# Reading a minibinder interface on a Phytophthora protein

The surface this binder covers is mostly helical, with tryptophans and aliphatic side chains set among serines and lysines. It belongs to a Phytophthora protein, the No apical meristem-associated C-terminal domain-containing protein.

Target sequence, possibly a single domain: MSKSRGPNFQLDEDKALCQAWLNTSGDGGTGTNQTGDDFYKRVKATFDEELRENDKWVAERNYRPLSNRLSTISHDVSKFVACHAKVSALEPSGCTQTDIEHQAIELYESVKKNGNFRFLQCWYILKDAPKWGAWHARKEAKQTQKTKTSRKNIFSTTR

Starting minibinder, 63 residues with three helices: MKLELDLKSPQMRLGMQFYAIFFLMTDPDGISPSDAAEFDIDDLSEEELESFLERFQEFLEDI

Predicted structure:
Amino acid sequence: MSKSRGPNFQLDEDKALCQAWLNTSGDGGTGTNQTGDDFYKRVKATFDEELRENDKWVAERNYRPLSNRLSTISHDVSKFVACHAKVSALEPSGCTQTDIEHQAIELYESVKKNGNFRFLQCWYILKDAPKWGAWHARKEAKQTQKTKTSRKNIFSTTR
Amino acid sequence: MKLELDLKSPQMRLGMQFYAIFFLMTDPDGISPSDAAEFDIDDLSEEELESFLERFQEFLEDI
Repeated sequence: MSKSRGPNFQLDEDKALCQAWLNTSGDGGTGTNQTGDDFYKRVKATFDEELRENDKWVAERNYRPLSNRLSTISHDVSKFVACHAKVSALEPSGCTQTDIEHQAIELYESVKKNGNFRFLQCWYILKDAPKWGAWHARKEAKQTQKTKTSRKNIFSTTR
Repeated sequence: MKLELDLKSPQMRLGMQFYAIFFLMTDPDGISPSDAAEFDIDDLSEEELESFLERFQEFLEDI
């Protein structure tokens, strides 16, 4: 049973990390610094800048603790999003977004190993990012520019 | 054997996209974190998509 090995991440730090990840992932890379460590060093730079500019600085975080925390956030958020998708499929009409979120939190928390869902504010930052909308809209535009190709006839049927 | 997923649901697509990025960022045999963070599930080949959906279904059943 481990004890805390450093200061726990605060809510403002988790939010800044999500924002830094989004900003870094949206840049598309510049120049030749494309290694994994270089990515997380860029995340750290944006994370530090965000906290300092908003007067929210708490503690120095090297890039490896940031990558570890991002993994924790992504894992829990991915479980929550799966709960959210399941609830949305069962209650598609008449439910507000708030109703769906409340039910998704209840579903997530009904599994004892999950505990409480701690990253709702991270979910709000991540879910509203324009990168998801731009990807979806770009794909829809491609499909409306129909060209008859043999690839569409090869698609597996899904029911 | 394969479970049907609603690929047109915005919520389901977001869940799949998060899972795909997370999986790739932590996969020791995978691509760089930069490439993983920019990954778009719509770029998967049919074979890749089938493999991804099997993993995603296992992840969903583990909730």

All structures and binding changes described here are computational predictions rather than experimental observations. Each variant is built on the current lead, the best design up to that point, and compared with it.

## Helix 1 and the target's helical face

With Q11V, F22M and I63E, predicted binding is about unchanged. Binder Val11 keeps only target His84, Met22 trades target His75 for Leu70, and Glu63 moves from target Lys79 to Val111. The starting design remains the current lead.

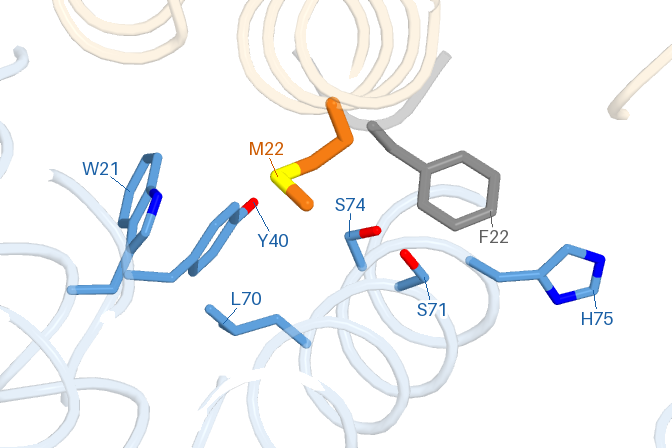
F22M near target Leu70, Ser74 and His75, with the old side chain gray, the new one orange and target residues blue. The close-ups each come from a single predicted structure, whose polar contacts are dashed; only those that persist from model to model count as bonds in the text.

I21M makes predicted binding much stronger and becomes the current lead. In helix 1, binder Ile21 touches target Trp21 and Trp132, whereas methionine touches only Trp21. The pose shifts, bringing binder Leu3, Arg13 and Leu14 against target Ala85, Trp132 and Leu126, respectively, while some other contacts lapse. A flexible, unbranched side chain may let the helix settle better than β-branched isoleucine does.

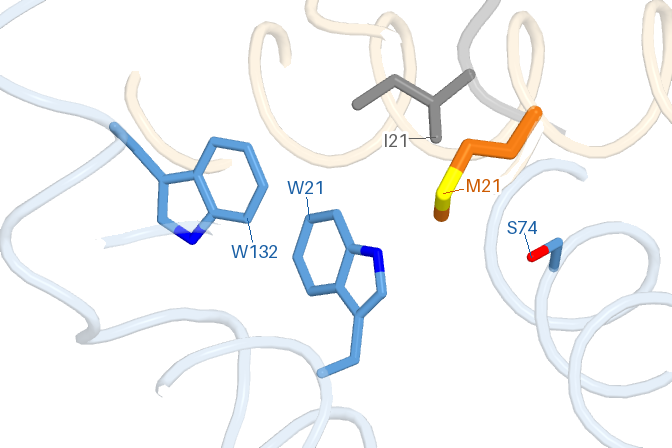
I21M beside target Trp21, Ser74 and Trp132.

The Q17M, F22T and M25Y variant is far inferior by the score. In the current lead, binder Gln17 lies against target Trp21 and Trp132, Phe22 against Ser74 and His75, and Met25 against Leu70 and Ser71. With all three helix 1 sites changed, no reliable arrangement emerges, and the cause cannot be isolated.

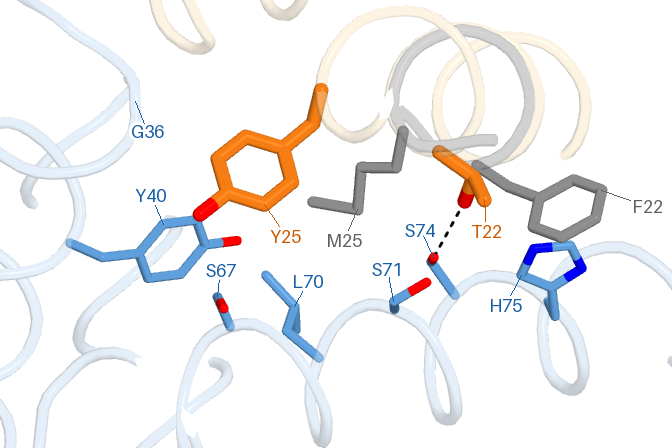
F22T and M25Y near target Leu70, Ser71, Ser74 and His75.

Combining L14G, G15R and E48L gives much weaker predicted binding and an uncertain pose. Glycine removes the binder side chain that meets target Trp123, Leu126, Lys127 and Trp132, and arginine adds bulk near target Ser78 and Val81. In helix 3, Leu48 cannot keep the salt bridge to target Arg151. Any of these could contribute.

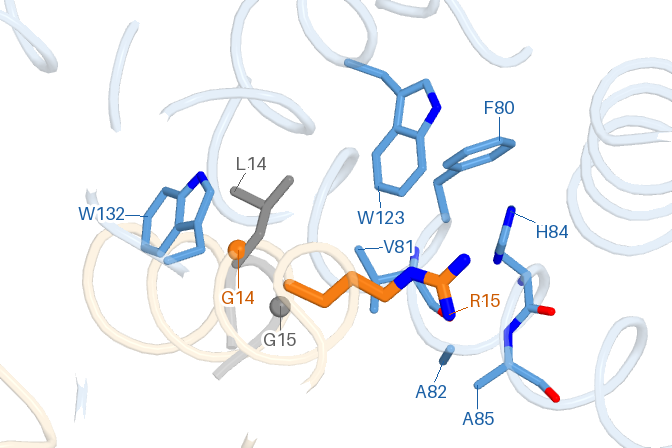
L14G and G15R overlaid on the earlier pose, near target Val81, Trp123 and Trp132.

For L14A, M21I and F23L, predicted binding is also much weaker, and the binder cannot be placed reliably. The set shortens binder Leu14 and replaces the Phe23 ring that touches target Phe155. It also reverses the helpful I21M, so the alanine alone cannot be blamed.

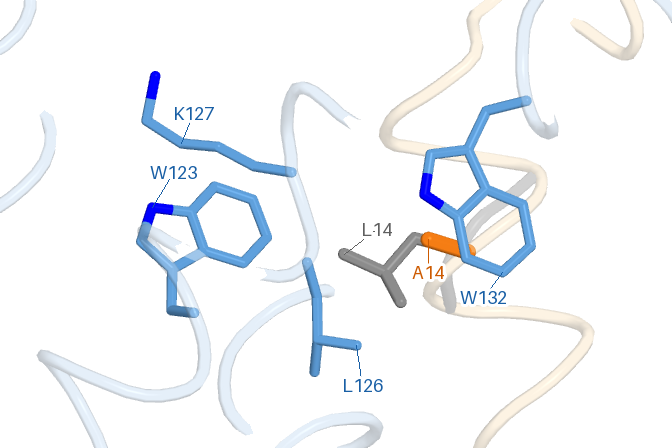
L14A overlaid on the earlier pose, among target Trp123, Leu126, Lys127 and Trp132.

## The helical face and the C-terminal loop

Y19F, M25L and D43N together are far inferior by the score, with no dependable pose. In the current lead, binder Tyr19 only grazes target Ser78, Met25 rests on Leu70 and Ser71, and loop residue Asp43 pairs with Lys142. Losing the charge or branching the side chain at 25 could each be costly.

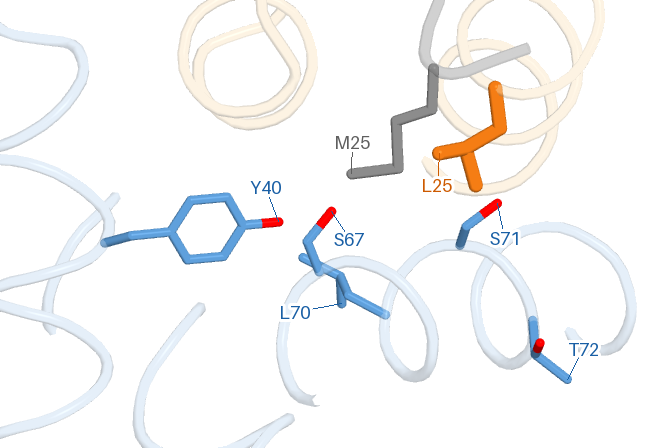
M25L overlaid on the earlier pose, near target Tyr40, Leu70 and Ser71.

Predicted binding is weaker with L3F, E38Q and R55K. Binder Phe3 trades target Ala85 for Ala82, and Gln38 stays on target Phe39. In helix 3, Arg55 hydrogen-bonds to the backbone of target Phe155 and Ser156, while lysine bonds to that of Thr157 instead. Arginine's broad guanidinium group may suit this loop better, though it is not tested alone.

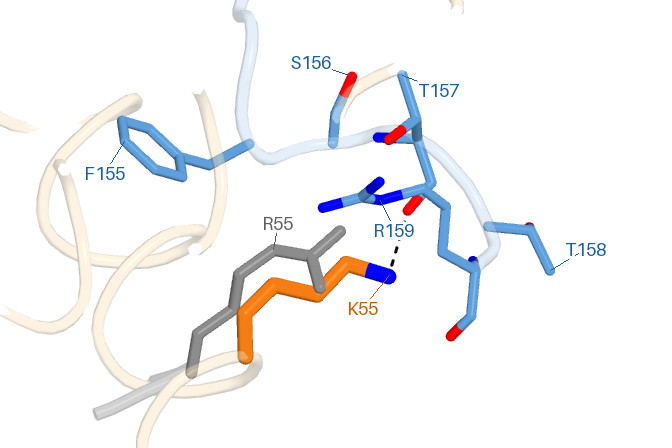
R55K alongside target Phe155, Ser156 and Thr157.

L14F by itself leaves predicted binding much weaker. The ring reaches target Val81 but loses Leu126, and the pose shifts, taking binder Arg13 off target Trp132 and Trp135. Phenylalanine is hydrophobic too, so shape is the likelier problem.

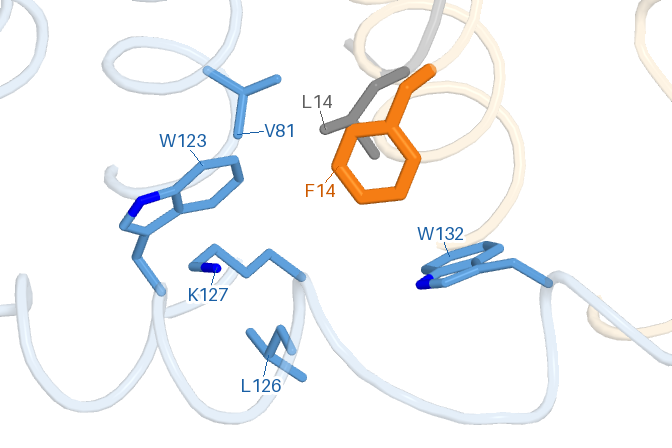
L14F near target Val81, Leu126 and Trp132, with the old binder overlaid on the new pose.

One helical turn along, F18W is far inferior by the score. Tryptophan gains a hydrogen bond to target Ser78 and contact with Trp132, but gives up Trp21 and Ser74. The binder shifts and its Arg13 again loses both tryptophans, suggesting that the larger ring fits at its neighbours' expense.

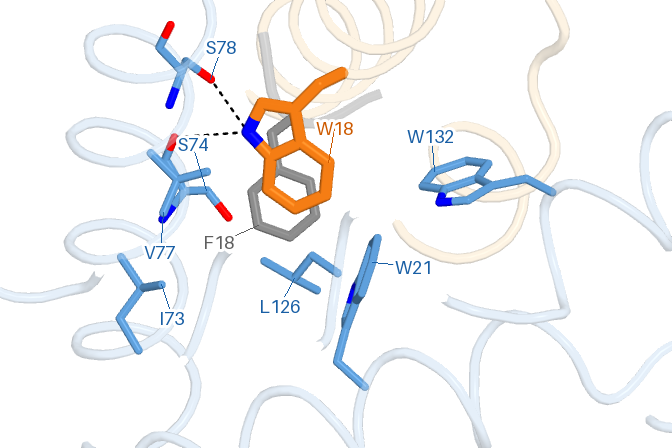
F18W among target Trp21, Val77, Ser78 and Trp132.

The variant carrying P33T, S45Y and E48W has much weaker predicted binding and no trustworthy pose. Binder Pro33 in helix 2 and Ser45 in a loop hardly reach the target, whereas Glu48 pairs with target Arg151 and touches Asn153. That makes E48W a plausible but unproven cause.

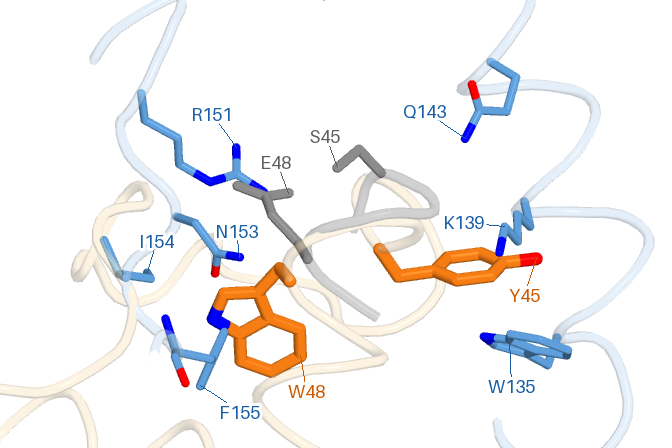
E48W and S45Y overlaid on the earlier pose, near target Gln143, Arg151 and Asn153.

L44F alone is far inferior by the score. The binder's loop leucine rests against target Phe155, and a rigid ring may not fit there. The variant's placement is too uncertain for contacts to confirm this.

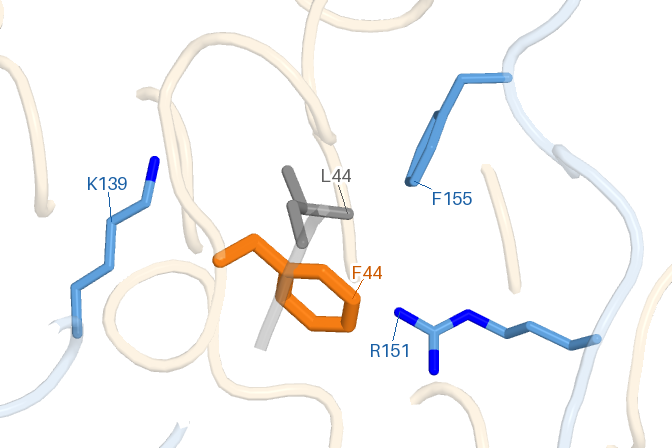
L44F overlaid on the earlier pose, near target Lys139, Arg151 and Phe155.

## Around target Ser78 and Val81

F18M, F56Y and I63N give stronger predicted binding, and all three join I21M in the current lead. Binder Met18 keeps target Trp21, Ser74 and Val77 while exchanging Leu126 for Ser78. In helix 3, Phe56 has no consistent partner, but tyrosine, with its added hydroxyl, hydrogen-bonds to the backbone of target Ser78. Terminal Asn63 leaves target Lys79, Ala82 and Cys83 for Val111. Both flexible packing and the new bond may help, but their shares are unknown.

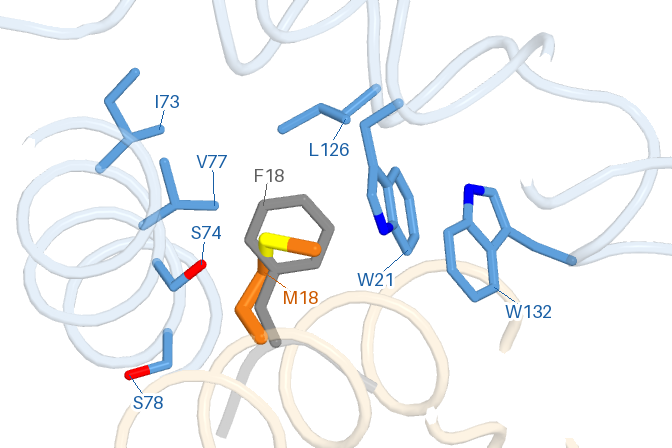
F18M among target Trp21, Ser74, Val77 and Ser78.

On this new background, L14F again makes predicted binding much weaker. The ring loses target Leu126 and the pose moves, breaking the hydrogen bond from binder Arg13 to the backbone of target Lys131. The preference for leucine thus holds in both settings.

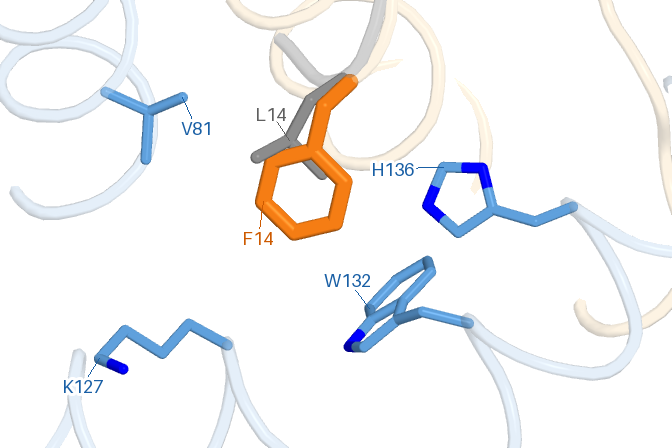
L14F near target Val81, Lys127 and Trp132, with the old binder overlaid on the new pose.

Together, K8E, Q11L and L14F are far inferior by the score. Binder Glu8 only brushes target His136, and Leu11 replaces a hydrogen bond to target Trp123 with nonpolar contacts. Phe14 keeps all of leucine's partners and adds target Val77 and Trp123, yet binder Tyr56 comes off target Ser78. Extra local contact need not improve the whole interface.

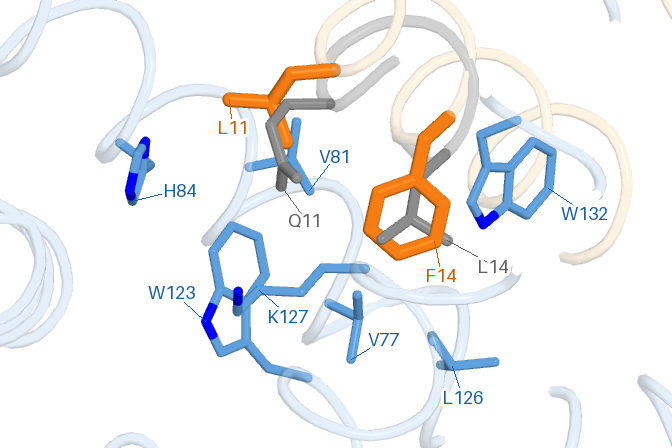
L14F and Q11L near target Val81, His84, Trp123 and Trp132.

## Polar contacts around the edges

Predicted binding becomes much weaker with F22M, E38L and F59Y. Binder Met22 loses target Ser74, and Leu38 in helix 2 cannot make glutamate's hydrogen bond to target Asn33. Binder Tyr59 gains a hydrogen bond to target Ser78 as Tyr56 loses its own. The tyrosines may compete, although no mutation is isolated here.

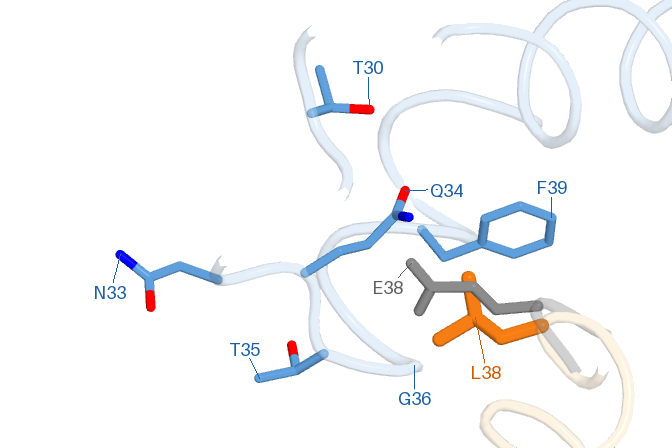
E38L beside target Asn33, Gln34 and Phe39.

The single mutation E48Q is far inferior by the score. Glutamine holds neither the salt bridge to target Arg151 nor the contact with Asn153, and binder Asp43 loses its backbone hydrogen bond to Arg151. Since size hardly changes, the negative charge probably matters, consistent with the earlier variants containing E48L and E48W.

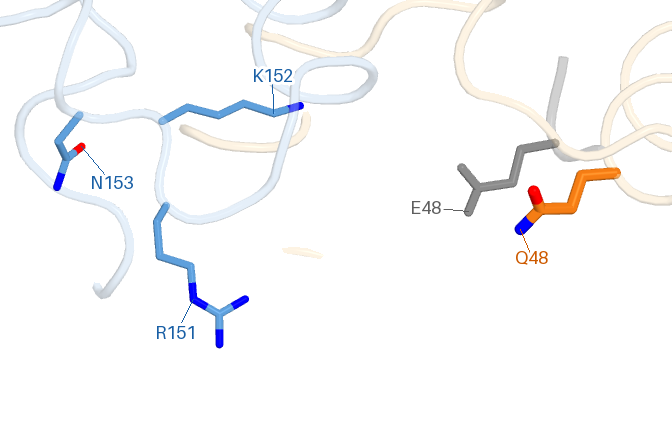
E48Q beside target Arg151, Lys152 and Asn153.

With Q11L alone, predicted binding is weaker. Leucine lies against target Trp123 and Lys127 but cannot keep glutamine's hydrogen bond to Trp123, and binder Tyr56 loses target Ser78. The glutamine bond may help orient this pose. The starting design lacks it, which could explain why the set containing Q11V is tolerated there.

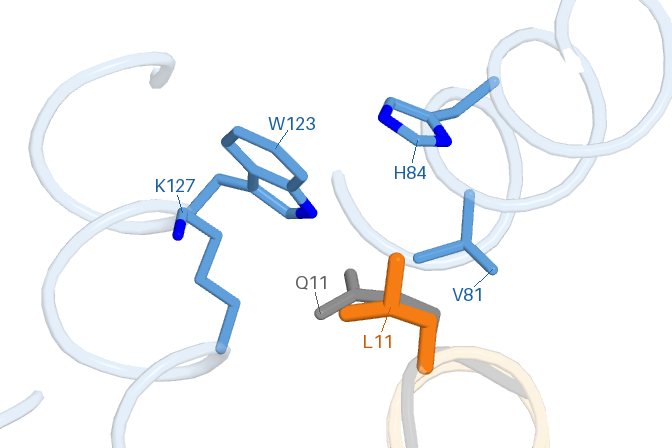
Q11L near target Val81, His84, Trp123 and Lys127.

## What this target wants from a binder

The best design carries F18M, I21M, F56Y and I63N. Its interface is confidently modelled, and its predicted binding is much stronger than the starting design's.

Final sequence: MKLELDLKSPQMRLGMQMYAMFFLMTDPDGISPSDAAEFDIDDLSEEELESFLERYQEFLEDN

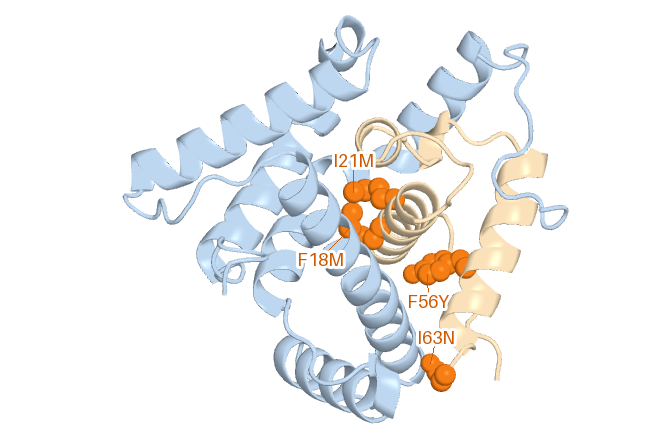
The final complex, with the target pale blue, the binder pale orange and side chains that differ from the start as orange spheres.

Along binder helix 1, the predictions favor moderately sized nonpolar side chains: leucine at 14 against target Leu126 and Trp132, and methionine at 21 against target Trp21. Binder Met18 and Tyr56, both at target Ser78, are favored as a set with Asn63.

Around that core, they favor binder Gln11 hydrogen-bonding to target Trp123, a negative charge at 48 facing target Arg151, and leucine at 44 on target Phe155. Keeping binder Glu38, Asp43 and Arg55 also looks sensible, though that evidence comes from combined mutations.

The changes to avoid are phenylalanine at 14 or 44, tryptophan at 18, leucine at 11 and a neutral residue at 48. In these models, a bulkier side chain often gains a nearby contact while costing others across the interface.